Designing a minibinder for High mobility group protein D-like

The starting design is a 91-residue minibinder with three helices, two of which lie against its target, High mobility group protein D-like from the melanogaster subgroup.

Target sequence, possibly a single domain of the protein: MPHCGPRPKKPVNEFLMWINSAGRNYIRAMHPGISPQEVLMKGSEMWGAMVDEEKVVWQEAARTAMADYKKKLEKWNTHKEQSEKTTQTDETVDRSA

Starting design: EEEEEEEEEDEGEEEEALIIAKILTREFEKLAKKYQRARRNPGSGGEAERIKAIIFRLLIHFIFFFKDNPDNPKVREVFKKMLKIVKSVLQ

In silico complex, binder last:
């Protein structure tokens, strides 16, 4: 029996994309010893102050990751459906005799 | 034929870094073009300086992104391209 593999994981949104990739490290460099909660609060403030031209990088990255996720999810669903079709065949065999 | 599987949560993170690097390059190039156009129009009301500030803020974020991905050759390529664009902006 071939394995379907795990269900693909949904990607993060644009704010989380930014803070995980660059913002957290920037905030920690500017505020040594800052707590993880305070990093998120400061990150939210910085994100809200960003102009659209700054945000577009992270918005486009999140959009691209979501599109890639949907392609992976479609492949995963197709593989799962093929497995279920194999199981369904047994139910119809008894009627031909 | 039931082997081989094991791959890879690593690939999700590397793929995400490559997506970010590609988008950063594209948007940074677009901003550099906007800056050059605004610079050629001296009556733009500070538009060139506004765009220049955005470019430098993005560069700072990219430096911290690069620190997390220093051995990724595609991220290094993006870093080199961005440095060239910054040099042209400073001129």
């Amino acid at each position: 029996m071939p394995h379907c593999g795990p269900r693909p994981k949904k990607p993060v949104n644009e704010f989380l994309m930014w803070i995980n990739s660059a913002g957290r490290n920037y905030i920690r460099a500017m505020h040594p010893g800052i707590s993880p909660q305070e990093v998120l609060m400061k990150g939210s403030e910085m994100w809200g102050a960003m102009v659209d031209e700054e945000k577009v990088v992270w918005q486009e990255a999140a959009r691209t990751a979501m599109a890639d996720y949907k392609k992976k999810l479609e492949k995963w669903n197709t593989h799962k459906e093929q497995s279920e079709k194999t199981t369904q065949t047994d139910e119809t065999v008894d009627r031909s005799a | 034929e039931e082997e081989e599987e094991e791959e890879e949560e690593d690939e999700g993170e590397e793929e995400e870094a490559l997506i970010i690097a590609k988008i950063l390059t594209r948007e940074f190039e677009k901003l550099a073009k906007k800056y050059q156009r605004a610079r050629r129009n001296p009556g733009s009301g500070g538009e060139a300086e506004r765009i220049k500030a955005i470019i430098f803020r993005l560069l700072i974020h990219f430096i911290f992104f690069f620190k997390d991905n220093p051995d990724n050759p595609k991220v290094r390529e993006v870093f080199k391209k961005m440095l060239k664009i910054v040099k042209s902006v400073l001129q």

On binder helix 1, I19, I20, I23 and L24 cover a largely nonpolar stretch of the target that includes M17, V57, W58, A61 and A65. On helix 2, binder R50 and R57 form salt bridges with target E53 and E54, while binder I60, H61, F64 and F65 meet the target around W18, S21 and Y26. Helix 3 makes no steady contact with the target.

All structures here are computed, and every effect on binding comes from a calculation on the interface rather than from an experiment. Mutations are always in the binder, and each is made on the best design so far, called the working design.

Problem 1. Is binding tighter or looser after E15K? Solution. Neither, really, in the prediction. Binder E15, on helix 1, forms a salt bridge with target K72. Lysine pairs with target D68 instead, but also sits near the positive charge of K72. With both charges on offer, this patch seems able to accommodate either sign. The starting design remains the working design.

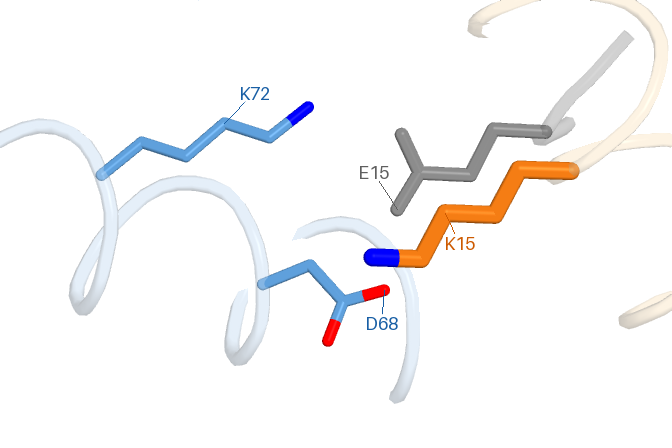
E15K beside target D68 and K72, with the old side chain in gray, the new one in orange and target residues in blue. Dashes in these pictures mark polar contacts in a single prediction; only those that persist from model to model count as bonds in the text.

Problem 2. Should I expect E27Q to leave binding intact, or change it? Solution. Expect a change for the better. Binder E27, on helix 1, rests against target V56 and V57. Glutamine keeps that packing and adds a hydrogen bond to the backbone of target E53. Its amide can donate a hydrogen bond where a charged glutamate cannot, and it removes a negative charge from an acidic neighborhood, so both effects may contribute. E27Q joins the working design.

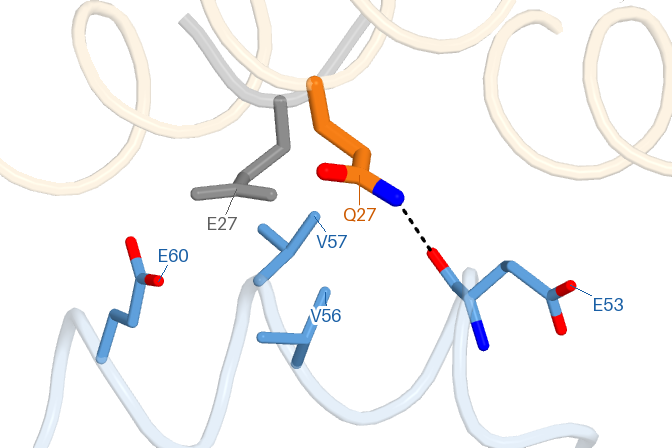
E27Q with target E53, V56, V57 and E60.

Problem 3. Can I order E4V without worrying about losing binding? Solution. Yes, binding is predicted to hold steady. Position 4 lies in a binder loop, where neither glutamate nor valine keeps in touch with the target. Elsewhere, the salt bridge from binder R26 to target E60, also seen in the starting design, reappears without evident benefit. The mutation is not kept.

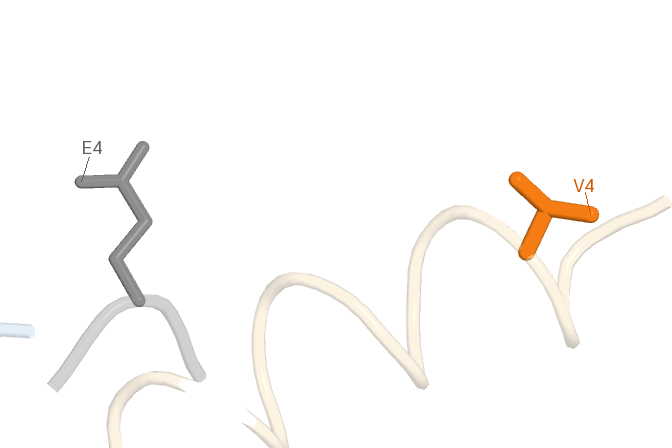
E4V, with the old binder overlaid on the new pose and no target residue near enough to draw.

Problem 4. Does I85L reduce binding to the target? Solution. No, computed binding holds. This exchanges one nonpolar side chain for its isomer on binder helix 3, and neither has a lasting target contact. The working design keeps I85.

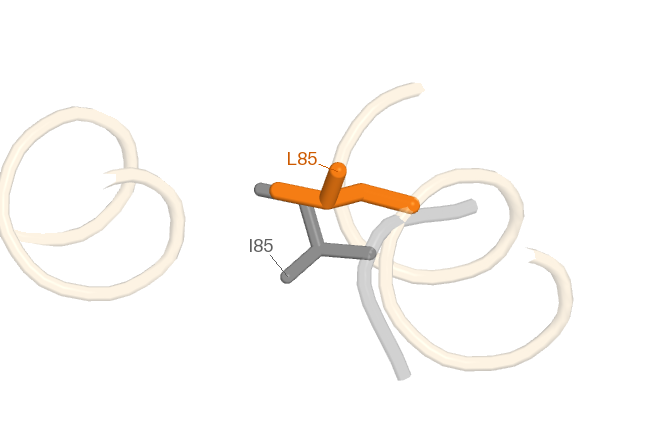
I85L, with no target residue close enough to show.

Problem 5. Tighter or looser binding after I23A? Solution. Tighter, according to the prediction. Binder I23, on helix 1, touches target V57, E60 and A61, whereas alanine reaches only V57. Meanwhile binder R26 regains its salt bridge with target E60, and binder F65 eases away from target S21. Less packing does not itself explain a gain. One possibility is that alanine, which suits a helix better than the beta-branched isoleucine, lets this segment settle more comfortably. I23A is carried forward.

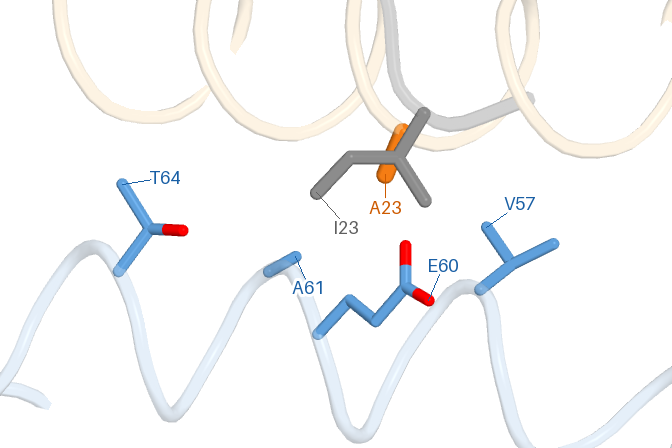
I23A with target V57, E60, A61 and T64.

Problem 6. Should I expect E16T to preserve binding, or alter it? Solution. Expect it to be preserved. Binder E16, on helix 1, lies against target M17, which the shorter threonine only grazes. Since thinning that contact makes little difference, it probably contributes little. The working design retains E16.

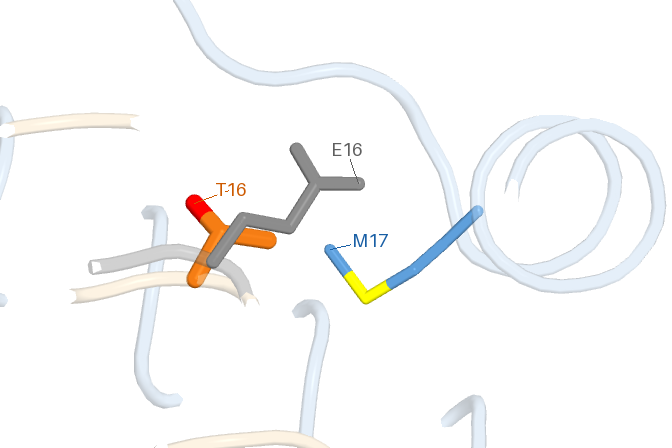
E16T next to target M17.

Problem 7. Can I order L83K without risking a loss of binding? Solution. Yes, modelled binding stays level. Neither leucine nor lysine at this helix 3 position engages the target. Binder F64 loses a contact with target A22, apparently at no cost. The result says little about how the added charge affects the binder's own stability. L83K is set aside.

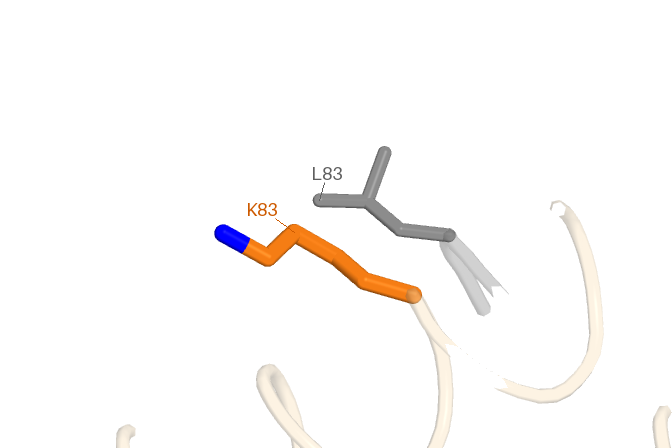
L83K, with no target residue within drawing range.

Problem 8. Does E8L weaken binding? Solution. No, it is predicted to hold. Position 8 is in a binder loop, and leucine finds no regular partner on the target, just as glutamate finds none. The contact between binder F64 and target A22 again drops out. The working design is unchanged.

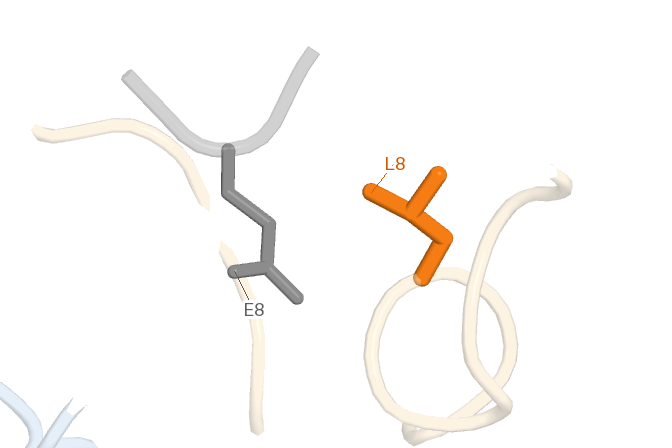
E8L, with the old binder laid over the new pose and no target residue close enough to appear.

Problem 9. Is binding tighter or looser after A23F? Solution. Neither, as far as the calculation can tell. Binder A23 touches only target V57, while phenylalanine spreads over V57, E60, A61 and T64. Binder K34 gains a salt bridge with target E53, and binder R26 loses its own with target E60. A large ring does about as well as alanine, so the earlier gain is unlikely to be simple relief of crowding. Isoleucine's branching close to the backbone fits both results better, though that remains an inference. A23 stays.

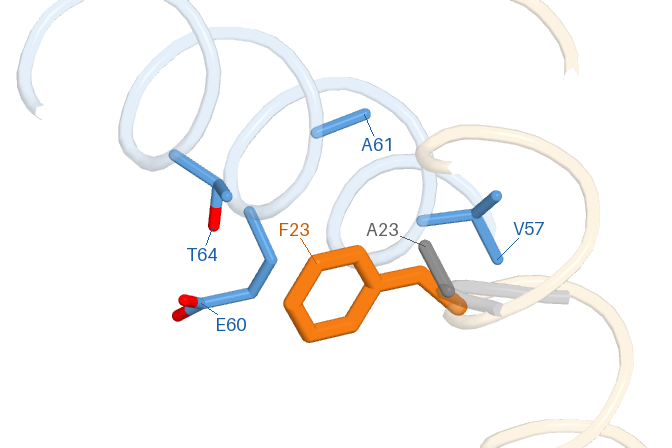
A23F with target V57, E60, A61 and T64.

Problem 10. Should I expect I54L to leave binding intact, or change it? Solution. The prediction leaves it intact. Binder I54, on helix 2, sits against target V51 and E53, and leucine shifts the contact to E53 and E54. Binder K34 also picks up the salt bridge with target E53. The two arrangements appear roughly equivalent, and the working design keeps I54.

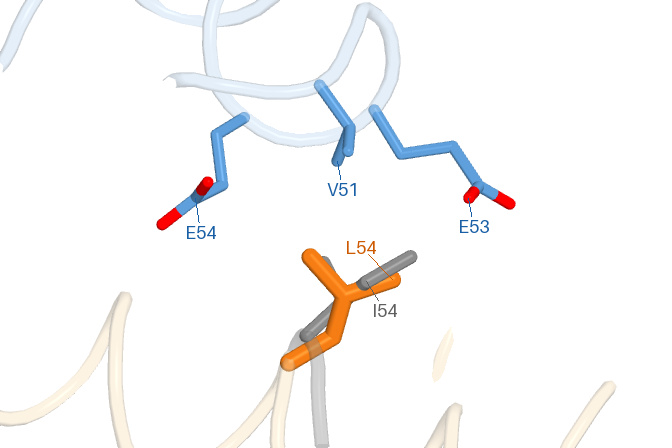
I54L among target V51, E53 and E54.

Problem 11. Can I order I54D without worrying about losing binding? Solution. Yes, binding is expected to stay about the same. Aspartate gives up the contact with target V51 and stays against target E53, bringing like charges together. Binder R50 loses its salt bridge with that glutamate, and binder L58 parts from target E54. However, binder H61 trades target W18 for contacts with M50 and E54 and a hydrogen bond to W58. That rearrangement may offset the losses. I54D is not adopted.

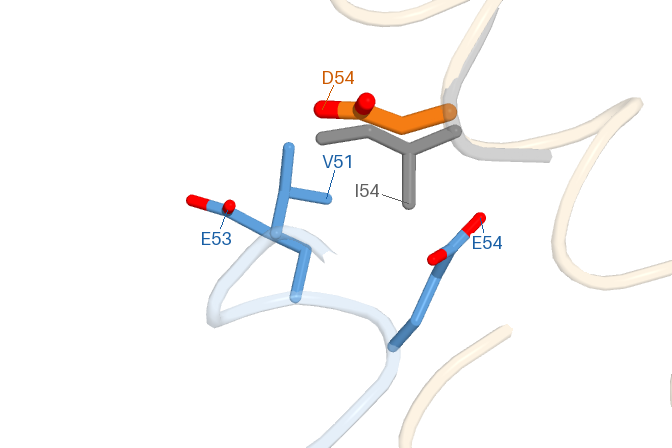
I54D among target V51, E53 and E54.

Problem 12. Do L31F and I60V together reduce binding? Solution. Yes, predicted binding falls sharply. Both positions keep their partners: binder residue 31, on helix 1, still meets target E53, and binder residue 60, on helix 2, still meets target Y26. Elsewhere, binder Q27 loses its hydrogen bond to the target E53 backbone, and binder R26 its salt bridge with target E60. A new hydrogen bond from binder H61 to target W18 and renewed packing of binder F65 on target S21 do not rescue the design. The bulkier ring or the shorter valine may shift how the helices sit, but neither is tested alone. Both are discarded.

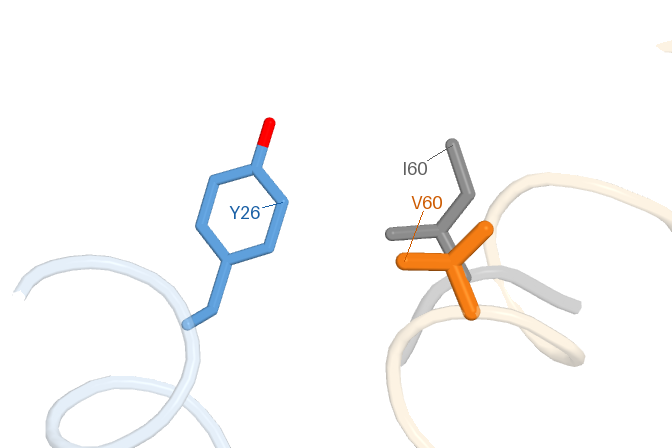
I60V beside target Y26.

Problem 13. Tighter or looser binding after H61D? Solution. Neither, really, as modelled. Binder H61, on helix 2, leans on target W18. Aspartate forms a hydrogen bond with that tryptophan and touches target A22 and W58, but its charge lies near target E54. The new contacts and the repulsion may roughly cancel. The mutation is not carried forward.

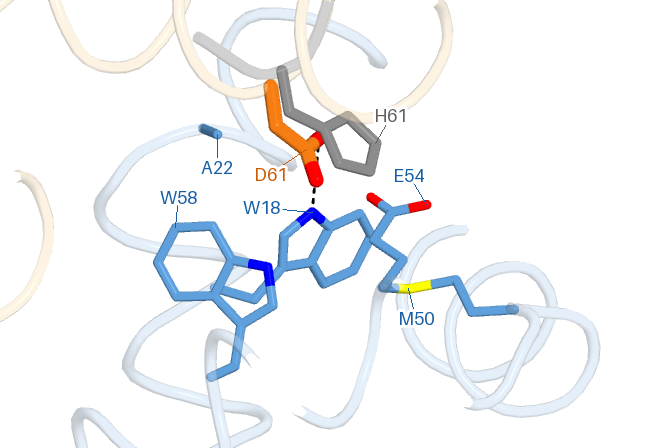
H61D with target W18, A22, M50, E54 and W58.

Problem 14. Should I expect E16Q with I19L to leave binding intact, or change it? Solution. Expect it to remain intact. On binder helix 1, glutamine keeps glutamate's contact with target M17, and leucine covers target A61, T64 and A65 as isoleucine does. Similar sizes and unchanged partners plausibly explain the result, although the separate effects are unknown. Neither mutation is kept.

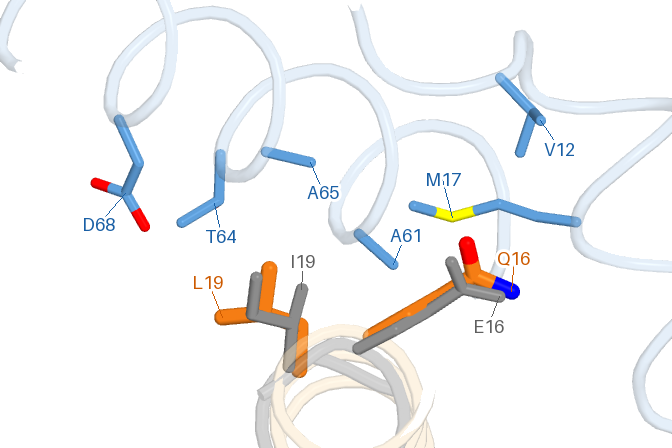
I19L and E16Q with target V12, M17, A61, T64, A65 and D68.

Problem 15. Can I order E8M without sacrificing binding? Solution. Yes, the prediction is essentially unchanged. Like glutamate and leucine at this binder loop position, methionine forms no persistent target contact, so its nonpolar surface seems to go unused. Binder F64 once more lets go of target A22. The working design keeps E8.

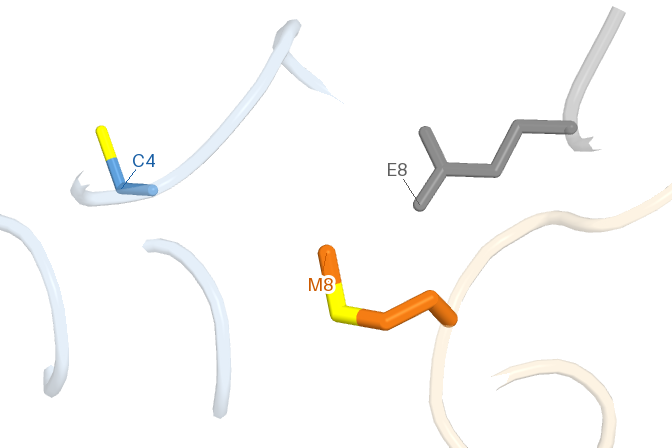
E8M near target C4, with the old binder superimposed on the new pose.

Problem 16. Do H61A and F65I together reduce binding? Solution. No, they are predicted to increase it. On helix 2, binder H61 lies against target W18, whereas alanine lies against target W58. Binder F65 only skims target S21 and A22, and isoleucine is similarly light on S21 and W58. Binder K34 gains a salt bridge with target E53 and binder I54 reaches target E54, while binder I60 and F64 lose target Y26 and A29, respectively. Smaller side chains may let the helix settle toward the acidic patch, but the credit belongs to the pair. Both enter the working design.

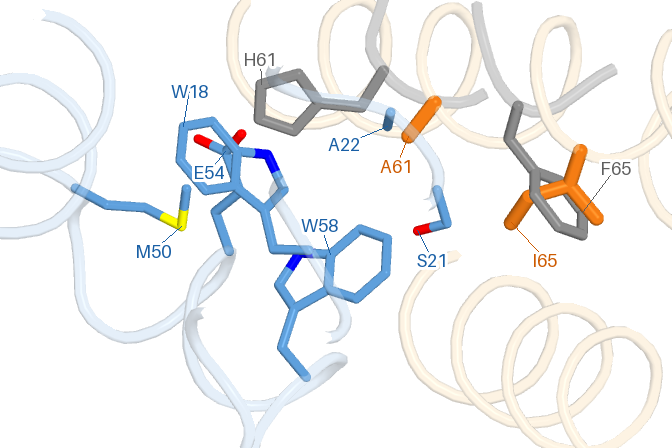
H61A and F65I with target W18, S21, A22, M50, E54 and W58.

Problem 17. Is binding tighter or looser after R26K with F66K? Solution. Computed binding is much the same. In this working design, R26 on helix 1 only brushes target E60, as does lysine. Binder position 66, on helix 2, has no stable target contact with either side chain. Binder I65 settles against target S21 without noticeable gain. The pair is set aside.

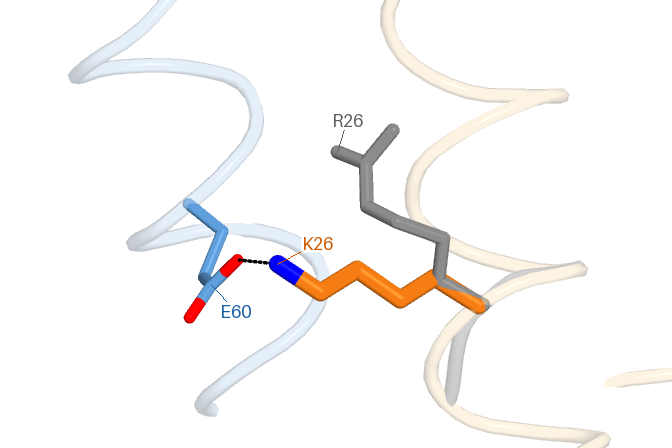
R26K near target E60.

Problem 18. Should I expect R76Q to preserve binding, or change it? Solution. It is predicted to preserve it. Neither arginine nor glutamine at this position on binder helix 3 holds on to the target, so the charge seems unimportant to the interface. The working design keeps R76.

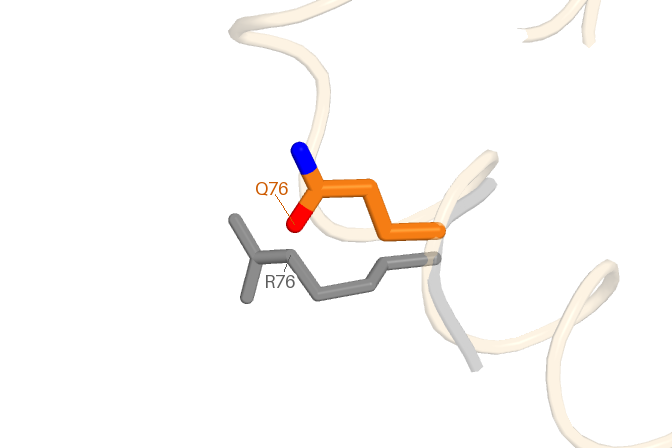
R76Q, with no target residue near enough to include.

The best design overall comes from Problem 16 and carries I23A, E27Q, H61A and F65I. Its predicted binding is far better than that of the starting design, and its interface is modelled with confidence.

Final design: EEEEEEEEEDEGEEEEALIIAKALTRQFEKLAKKYQRARRNPGSGGEAERIKAIIFRLLIAFIFIFKDNPDNPKVREVFKKMLKIVKSVLQ

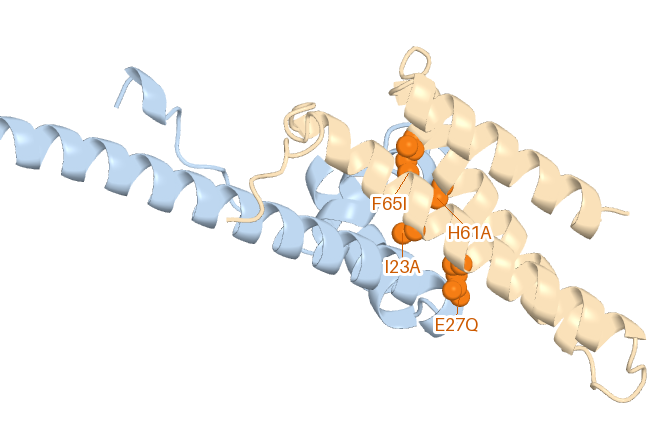
The whole final complex, with the target in pale blue, the binder in pale orange and the side chains that differ from the start as orange spheres.

What does this target want from a binder? The predictions favor a nonpolar face on two helices, bordered by polar partners for the target's acidic residues. Binder I19 covers target A61, T64 and A65, and binder I20 meets target M17 and W58. Binder A23, L24 and L58 gather around target V57, while binder F64 lies on target A22, N25 and Y26. Positive side chains at binder 34 and 50 pair with target E53, and another at binder 57 pairs with target E54. Most of these positions are never mutated, so their importance is inferred from the modelled contacts.

The clearest preferences are for glutamine over glutamate at binder 27, where a neutral amide can bond to the target backbone, and for alanine over isoleucine at binder 23, where phenylalanine does about as well as alanine. The smaller nonpolar pair of alanine at binder 61 and isoleucine at 65 is also favored. Binder positions 15, 16 and 54 tolerate the alternatives tried, and the loop and helix 3 mutations bring no predicted gain. The predictions argue against combining phenylalanine at binder 31 with valine at 60, and against assuming that a side chain is better simply because it touches more of the target.